A nanobody against signal recognition particle 19 kDa protein

The surface this nanobody covered on its target, the signal recognition particle 19 kDa protein from Methanomicrobiales, was a patchwork of loop and helix. It was rich in basic side chains, with a few nonpolar ones among them. All structures here were modeled, so every effect on binding is a prediction rather than a measurement.

The target sequence: MGTERILYPCYFNGTLTRAEGRRIPKSLALKSPKIQDIERTARRIGISDVVIEPNSHPAHWSHREGRLRISWDGSKESLIRKITKNLPEKQ

The starting nanobody: QVQLQESGGGLVQAGGSLRLSCVASGRISEDTVNVWFRQAPGKERKFVAAIFFGITRYAESVKGRFTISRDNAKNTVHLQMNSLKPEDTAVYYCHSEDVLTEEQYWGKGTQVTVSS

The predicted pose of the binder on its target:
């Protein structure tokens, strides 16, 4: 059984505070990303085992944001960094 | 708390190169995001490049021509600009975000002018 990591769109959302769930610097974040934005980035950088699930982050359950389930051998932090490096250009 | 000072701007012919430097009065570390922005006359300020920890990102218009780097020991961020085009003419601003406090700091900018 591989190590599965759960990612939420709020991790990458520059309109949120860290308390609200953002996990990357505002300067590197996207404005209100959707789960599909994060999925496309993960697939583009070669992460093949990516599944979208309807579940929402506990802090944002009413927003119906969805989540990704990803098989990843490294730390969750290393996964977040790799995705962050490859996010689309900030507006 | 942190002061940023850009240097290295100037006039250069198209196809030429310039190297911008940004010296910070405070410590640059793995907890610092450094960004170069640029602003042409009458236009909005636009993202050019960012460096954070082991991450670099570039605007599509500068990929392959510009390289951001930093020297934490000297509290300095650089932007190497090669194959310059008249469209790169702008004031270039150094920007810093402290990821722990979320404080943001701006330099005064340095003019880059690329003639044809």
């Amino acid at each position: 059984m591989g190590t599965e990591r759960i990612l939420y769109p709020c991790y990458f959302n520059g309109t949120l505070t860290r308390a609200e769930g953002r996990r990357i610097p505002k300067s590197l974040a996207l404005k209100s990303p959707k789960i599909q934005d994060i999925e496309r980035t993960a697939r583009r950088i070669g992460i093949s085992d990516v599944v979208i699930e309807p579940n929402s982050h506990p802090a944002h359950w009413s927003h119906r944001e969805g989540r990704l389930r990803i098989s990843w051998d490294g730390s969750k932090e290393s996964l977040i960094r790799k995705i962050t490096k490859n996010l689309p250009e900030k507006q | 708390q942190v002061q940023l000072q850009e240097s290295g701007g100037g006039l250069v012919q198209a196809g030429g190169s310039l190297r911008l430097s940004c010296v910070a009065s405070g410590r640059i570390s793995e907890d610092t995001v450094n960004v170069w922005f640029r602003q042409a006359p009458g236009k909005e300020r636009k993202f050019v490049a960012a460096i954070f920890f082991g991450i670099t990102r570039y605007a599509e218009s500068v990929k392959g021509r510009f390289t951001i780097s930093r020297d934490n020991a000297k509290n300095t961020v650089h932007l190497q600009m090669n194959s310059l085009k008249p469209e790169d003419t702008a004031v270039y601003y150094c920007h810093s975000e402290d990821v722990l406090t979320e404080e943001q700091y701006w330099g005064k900018g340095t003019q880059v002018t690329v003639s044809s």

Numbering runs sequentially along each chain, without an antibody scheme. At the start, CDR1 and CDR2 rested on the target's Pro25 and Leu28, CDR2 also reached the helical Arg81 and Lys85, and CDR3 met Arg18 and Arg22. Each variant carried swaps in the nanobody and was compared with the parent, the best design up to that point.

1. F52W/R57G was predicted to boost binding. In CDR2, Phe52 had lain against the target's Pro25 and Leu28, and the larger tryptophan reached Ile24 and Arg81 as well, plausibly filling the space between loop and helix. Gly57 gave up the arginine's hydrogen bonds to the target backbone at Leu28 and Pro88. The nanobody shifted, bringing its Ile55 onto Leu28 and its Lys63 into a salt bridge with the target's Glu89. This variant became the parent.

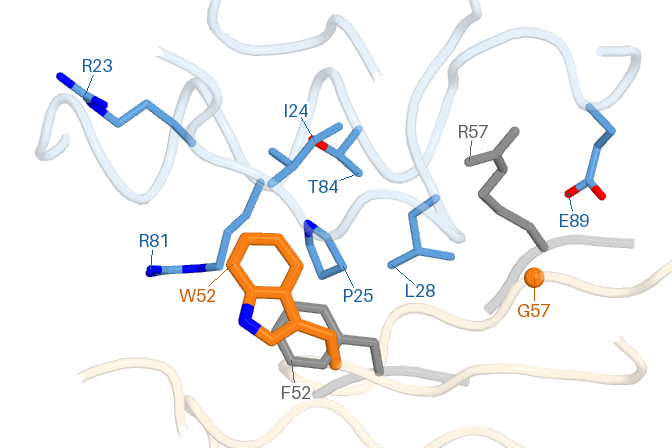
F52W/R57G near target Ile24, Pro25, Leu28 and Arg81, with old side chains gray, new ones orange and target residues blue. Throughout, dashed lines are the polar contacts of just the one model drawn; the discussion ignores those that don't recur across predictions.

2. F53L/I55M came out far behind in the prediction. In the parent's CDR2, Phe53 lay against the target's Arg81, while Ile55 nestled among Leu28, Arg81, Thr84 and Lys85. The variant could not be placed reliably. Both replacements were still hydrophobic, suggesting that shape mattered at one or both positions.

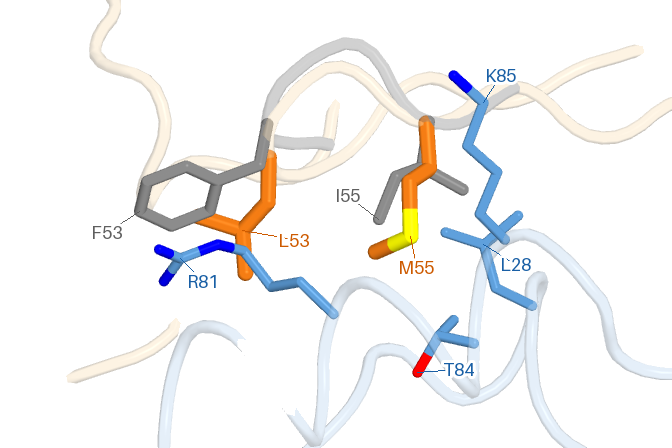
F53L/I55M laid onto the parent's pose, near target Leu28, Arg81, Thr84 and Lys85.

3. For F53Y/V99Q, the predicted effect was positive. Tyr53 kept an aromatic ring against the target's Arg81. In CDR3, Val99 had only grazed the target's Arg18, whereas Gln99 hydrogen-bonded to it through its own backbone and leaned on Pro25. The longer, polar side chain may have suited this basic patch, though either swap could have helped. Both were carried forward.

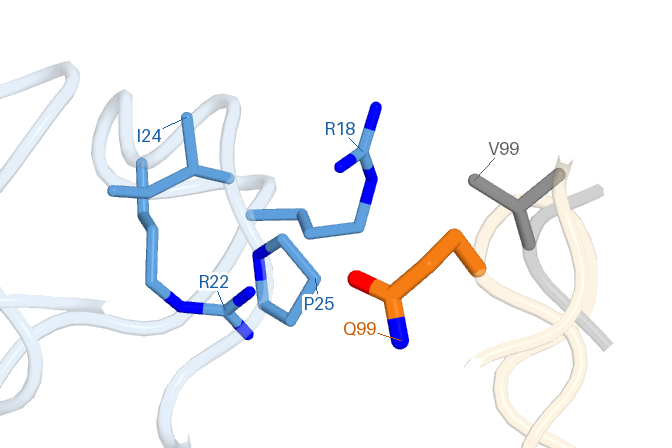
V99Q beside target Arg18, Arg22, Ile24 and Pro25.

4. V35I/Y53P was predicted to diminish binding sharply. Val35, in CDR1, had just brushed the target's Ser27, and Tyr53 had covered Arg81. No dependable complex emerged. Proline removes the aromatic face and constrains the backbone, so it may have distorted CDR2, but the bulkier Ile35 could not be ruled out.

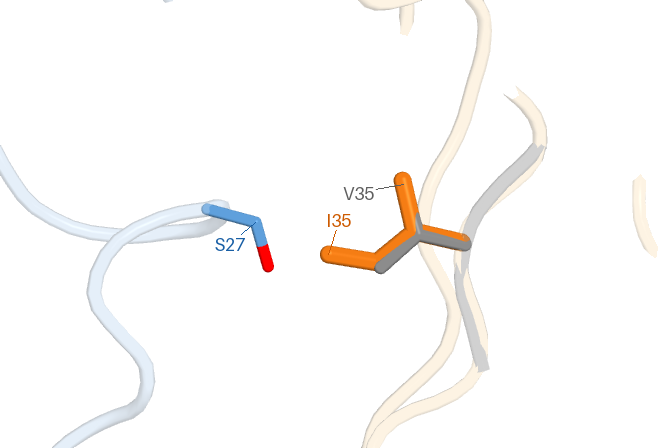
V35I laid onto the parent's pose, beside target Ser27.

5. V33I/Y53F came out behind in the prediction. In CDR1, Ile33 kept the valine's contact with the target's Pro25 and added Leu28, while Phe53 rested on Arg81 as tyrosine had. These contacts did not explain the setback.

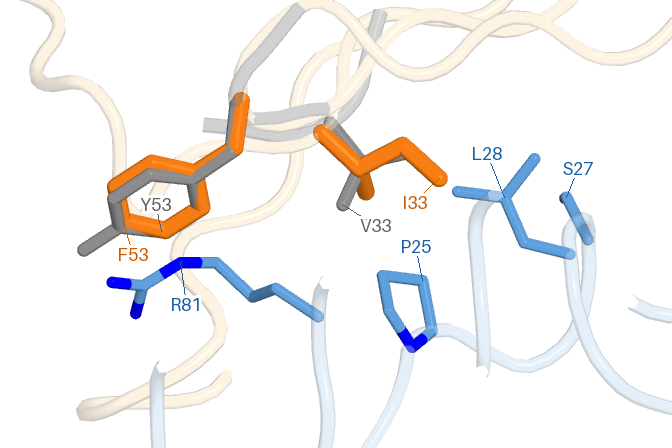
V33I/Y53F near target Pro25, Ser27, Leu28 and Arg81.

6. The predicted effect of I55S/E102D was strongly negative, and the binding arrangement became uncertain. Serine offered little to replace Ile55 between the target's Leu28 and the helix. In CDR3, Glu102 had touched the target's Arg18 and formed a salt bridge with Arg22. Aspartate kept the charge but may have been too short.

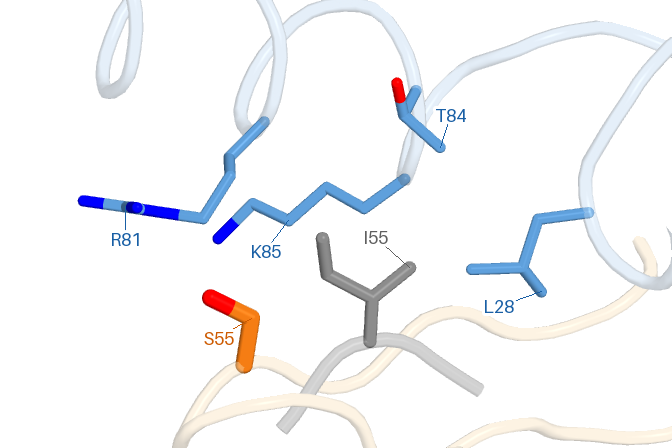
I55S near target Leu28, Arg81, Thr84 and Lys85.

7. W52V/Q99Y fell far behind in the prediction, with no trustworthy placement. Valine could hardly span the target's Ile24, Pro25, Leu28 and Arg81 as Trp52 had. Tyr99 meanwhile put a bulky ring where glutamine had fitted beside Arg18 and Pro25. Either change might have unsettled the interface.

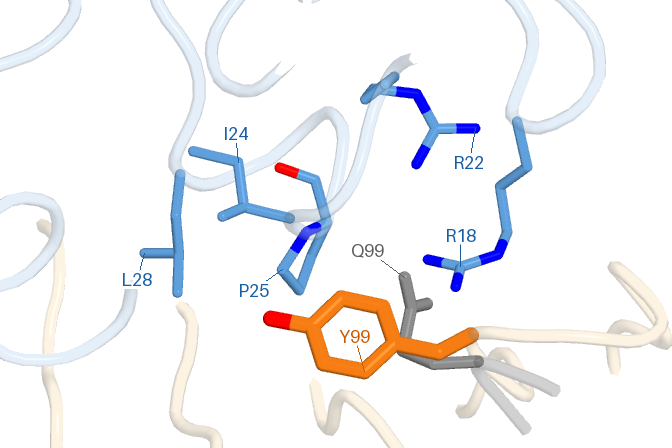
Q99Y laid onto the parent's pose, near target Arg18, Arg22, Ile24 and Pro25.

8. I55Q/G57K was predicted to diminish binding. The polar Gln55 lost the isoleucine's packing and only skimmed the target's Lys85. Lys57, unlike the glycine, lay against Lys85 and hydrogen-bonded to the target backbone at Leu87. The nanobody moved, and its Trp52 left Ile24, Pro25 and Arg81 for Thr84 and Lys85, apparently a poor trade.

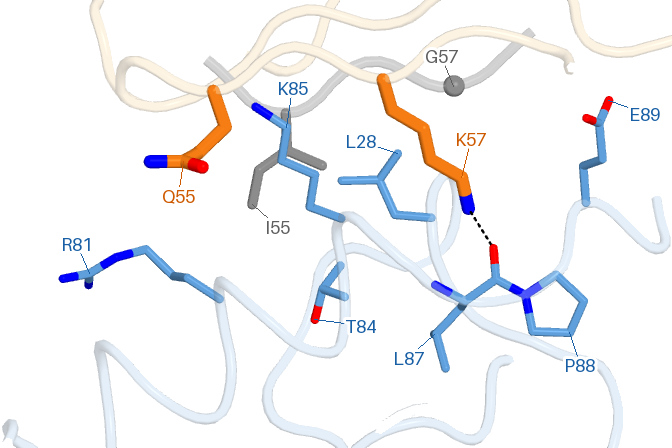
I55Q/G57K near target Leu28, Arg81, Lys85 and Leu87.

9. With T56I/G57D, the predicted effect was strongly negative, and the model settled on no clear complex. Both original CDR2 residues had made only glancing contact with the target's Leu28. Losing glycine's flexibility or bringing an acid near the target's Glu89 might have hurt, as might the change at 56.

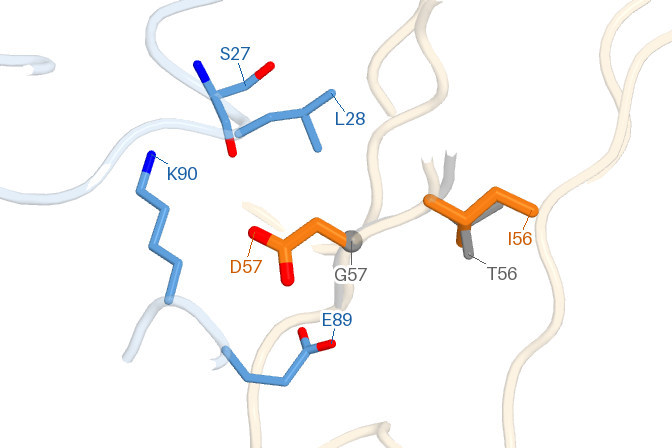
T56I/G57D laid onto the parent's pose, near target Ser27, Leu28, Glu89 and Lys90.

10. V33L/Y58W came out behind in the prediction. Leu33 sat on the target's Pro25 just as valine had. At the edge of CDR2, Trp58 exchanged a faint touch on the target's Glu89 for one on Lys90. The extra bulk bought no new packing, though the contacts left the decline unexplained.

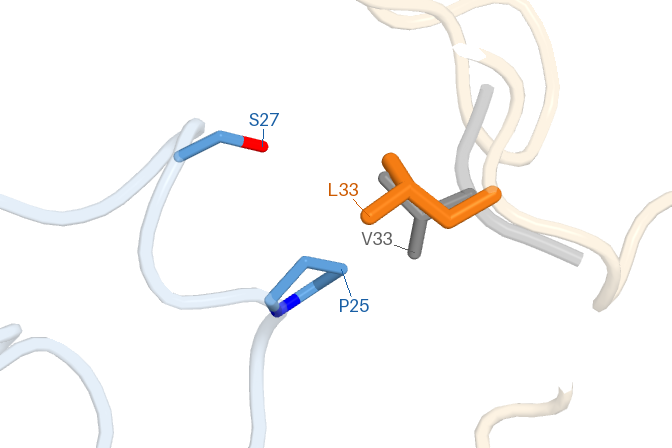
V33L beside target Pro25 and Ser27.

11. A50K/I55L was predicted to diminish binding greatly. In CDR2, Ala50 had sat lightly by the target's Ser27 and Leu28, and lysine instead formed a salt bridge with Glu89. Leu55 held Arg81 and Lys85 but lost Leu28 and Thr84, and the nanobody shifted, drawing its Trp52 off Ile24. The new charge pair seemingly could not repay the disturbed packing.

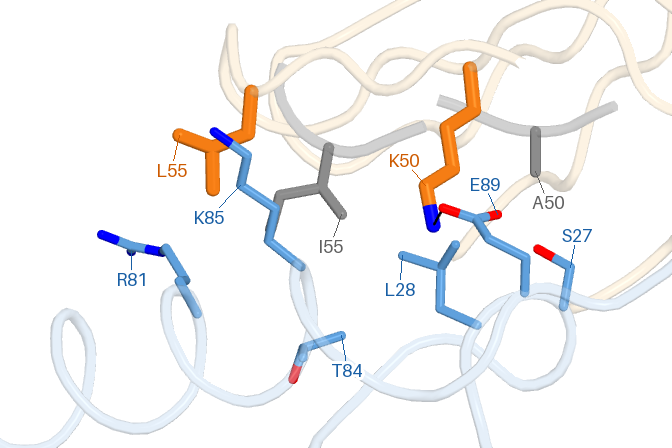
A50K/I55L near target Leu28, Arg81, Thr84, Lys85 and Glu89.

12. Y53N/Y58D landed far behind in the prediction. Asn53 still met the target's Arg81, but without a ring to lay against it. Asp58 made no lasting contact, and the nanobody's framework Glu60 now sat near the target's Glu89. A smaller contact surface and charge repulsion were both plausible costs.

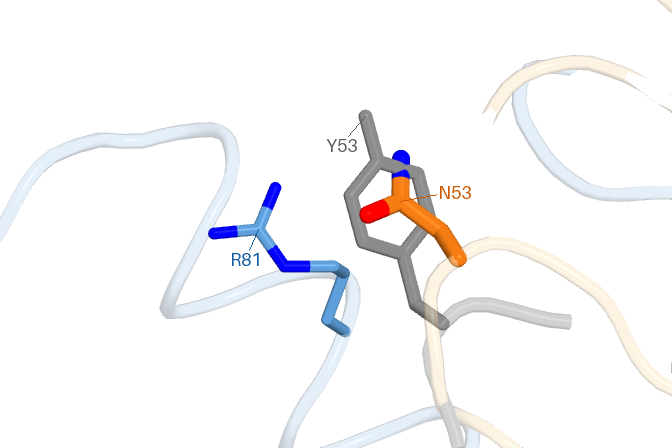
Y53N beside target Arg81.

13. V35N/E97L was predicted to boost binding. Where valine had brushed the target's Ser27, Asn35 hydrogen-bonded to it, giving the hydroxyl a polar partner. Neither Glu97 in the parent's CDR3 nor Leu97 held a steady target contact, so any contribution there was probably indirect. The nanobody's Ala50 settled onto Leu28 and its Gln99 onto Arg18, although its Glu60 came close to the like-charged Glu89. This variant became the parent.

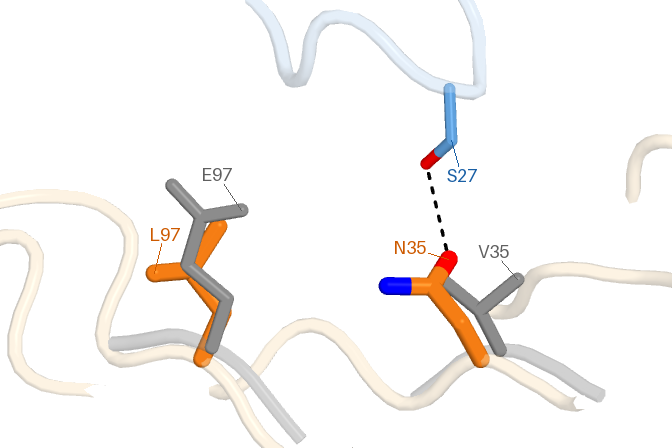
V35N/E97L, with target Ser27 drawn.

14. For N35V/Q99V, the predicted effect was strongly negative. Val35 forfeited the hydrogen bond to the target's Ser27. Val99 kept Arg18 but lost Pro25 and a hydrogen bond that Gln99 now made to the target backbone at Arg23. The nanobody's Glu102 also lost its salt bridge to Arg22, suggesting that these polar contacts supported one another.

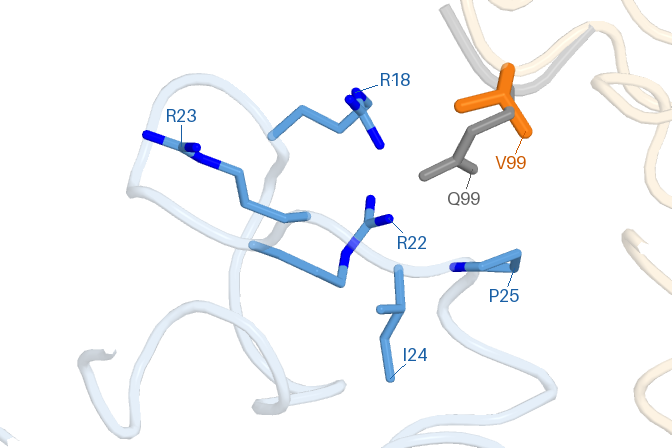
Q99V near target Arg18, Arg22, Arg23 and Pro25.

15. V33R/Y53K came out far behind in the prediction and yielded no convincing complex. Arginine replaced a compact residue on the target's Pro25, and lysine replaced the ring on Arg81. Adding positive charges against an already basic surface probably invited repulsion.

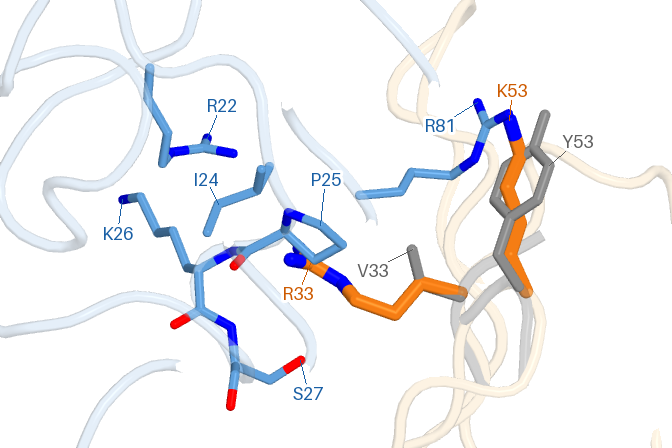
V33R/Y53K laid onto the parent's pose, near target Arg22, Pro25, Lys26 and Arg81.

16. V33P/G57A was predicted to diminish binding markedly. Pro33 still rested on the target's Pro25, and Ala57 only skimmed Ser27 and Leu28. Yet the nanobody's Ala50 slipped off Leu28, and its Gln99 lost the bond to the Arg23 backbone. Both swaps restrict the nanobody's backbone, which may have passed strain to neighboring contacts.

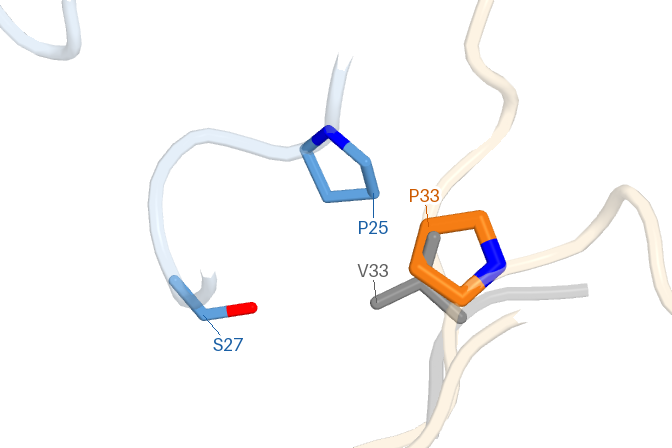
V33P beside target Pro25 and Ser27.

17. The predicted effect of W52F/Q99V was heavily negative, with no reliable placement. Both swaps restored starting residues, removing the broad tryptophan ring between the target's Pro25 and Arg81 and the amide that bonded to the Arg23 backbone. Valine at 99 had still allowed a modeled complex in variant 14, hinting that the smaller ring added to the damage.

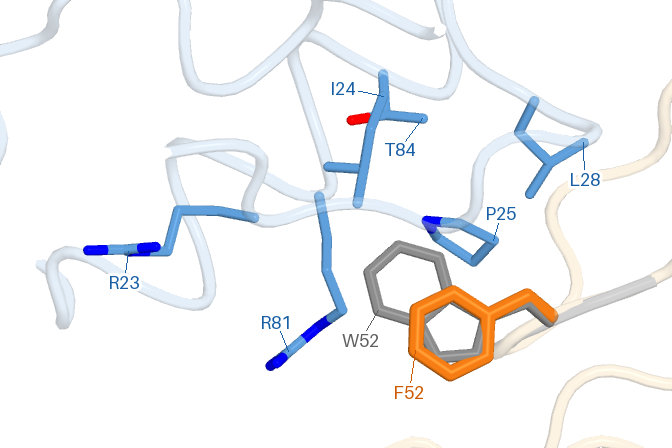
W52F laid onto the parent's pose, near target Ile24, Pro25, Leu28 and Arg81.

18. W52N/T56W finished far behind in the prediction, and its position on the target was unresolved. A small polar asparagine was probably ill suited to the target's Ile24, Pro25 and Leu28. A tryptophan at 56, where threonine had hardly met Leu28, did not compensate and may itself have interfered.

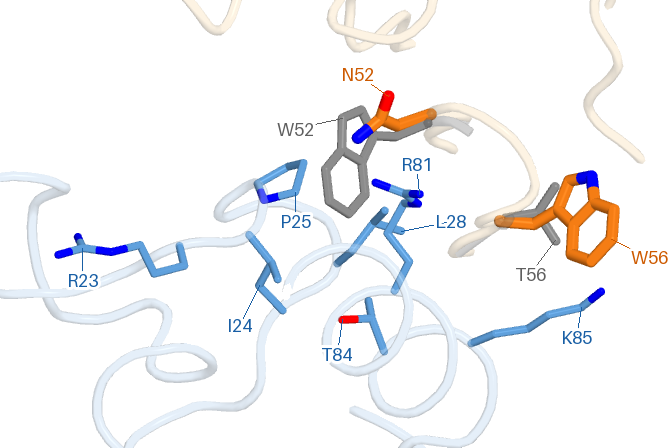
W52N/T56W laid onto the parent's pose, near target Ile24, Pro25, Leu28 and Arg81.

19. Y53K/Q99H was predicted to diminish binding. Lys53 lay along the target's Arg81, putting like charges together, and the nanobody's Trp52 lost that arginine. His99 preserved the glutamine's contacts with Arg18, Pro25 and the Arg23 backbone, and added Ile24. The lysine therefore seemed the likelier liability, though it was never tested alone.

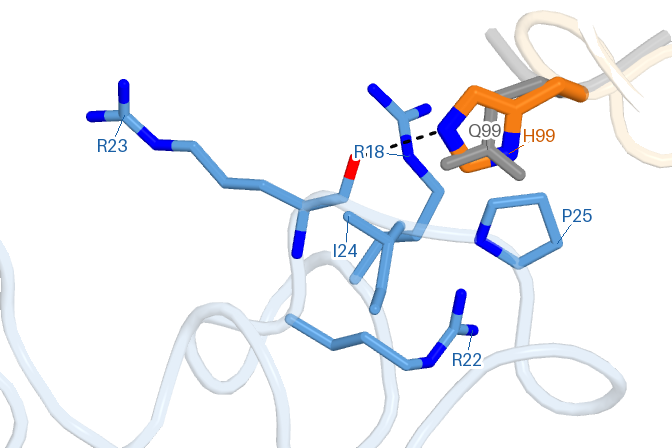
Q99H near target Arg18, Arg23, Ile24 and Pro25.

The best design overall was variant 13, carrying V35N/F52W/F53Y/R57G/E97L/V99Q. It came out far ahead of the starting nanobody in the prediction, with a confidently modeled interface.

Its sequence: QVQLQESGGGLVQAGGSLRLSCVASGRISEDTVNNWFRQAPGKERKFVAAIWYGITGYAESVKGRFTISRDNAKNTVHLQMNSLKPEDTAVYYCHSLDQLTEEQYWGKGTQVTVSS

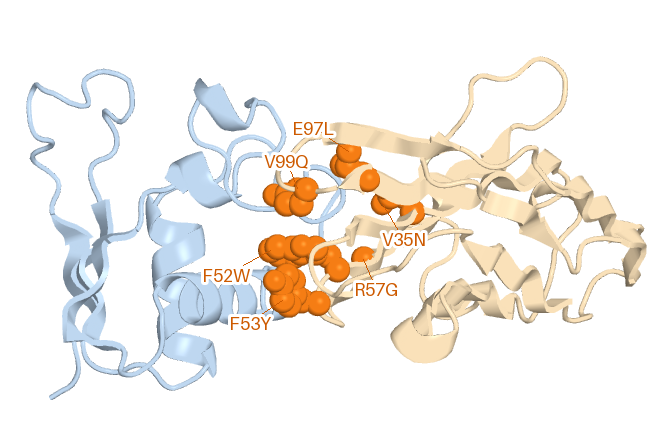
The whole final complex, with the target pale blue, the nanobody pale orange and the side chains that differ from the start as orange spheres.

Because swaps always came in pairs, the preferences of single positions remained inferences. The predictions favored a nonpolar CDR2 center: a broad tryptophan at 52 spanning the target's Ile24, Pro25, Leu28 and Arg81, isoleucine at 55 between Leu28 and the helix, and tyrosine at 53 against Arg81. Around it they favored small residues, with valine at 33 on Pro25, alanine at 50 on Leu28 and glycine at 57.

At the rim, they favored polar partners: the nanobody's Asn35 for the target's Ser27, Gln99 for the Arg23 backbone, Glu102 for Arg22 and Lys63 for Glu89. The changes to avoid, on these predictions, were shrinking position 52, replacing Ile55, enlarging the small residues, putting proline at 33 or 53, and adding positive charge opposite the target's basic side chains. An extra salt bridge or hydrogen bond did not bring a predicted gain when it came with disturbed central packing.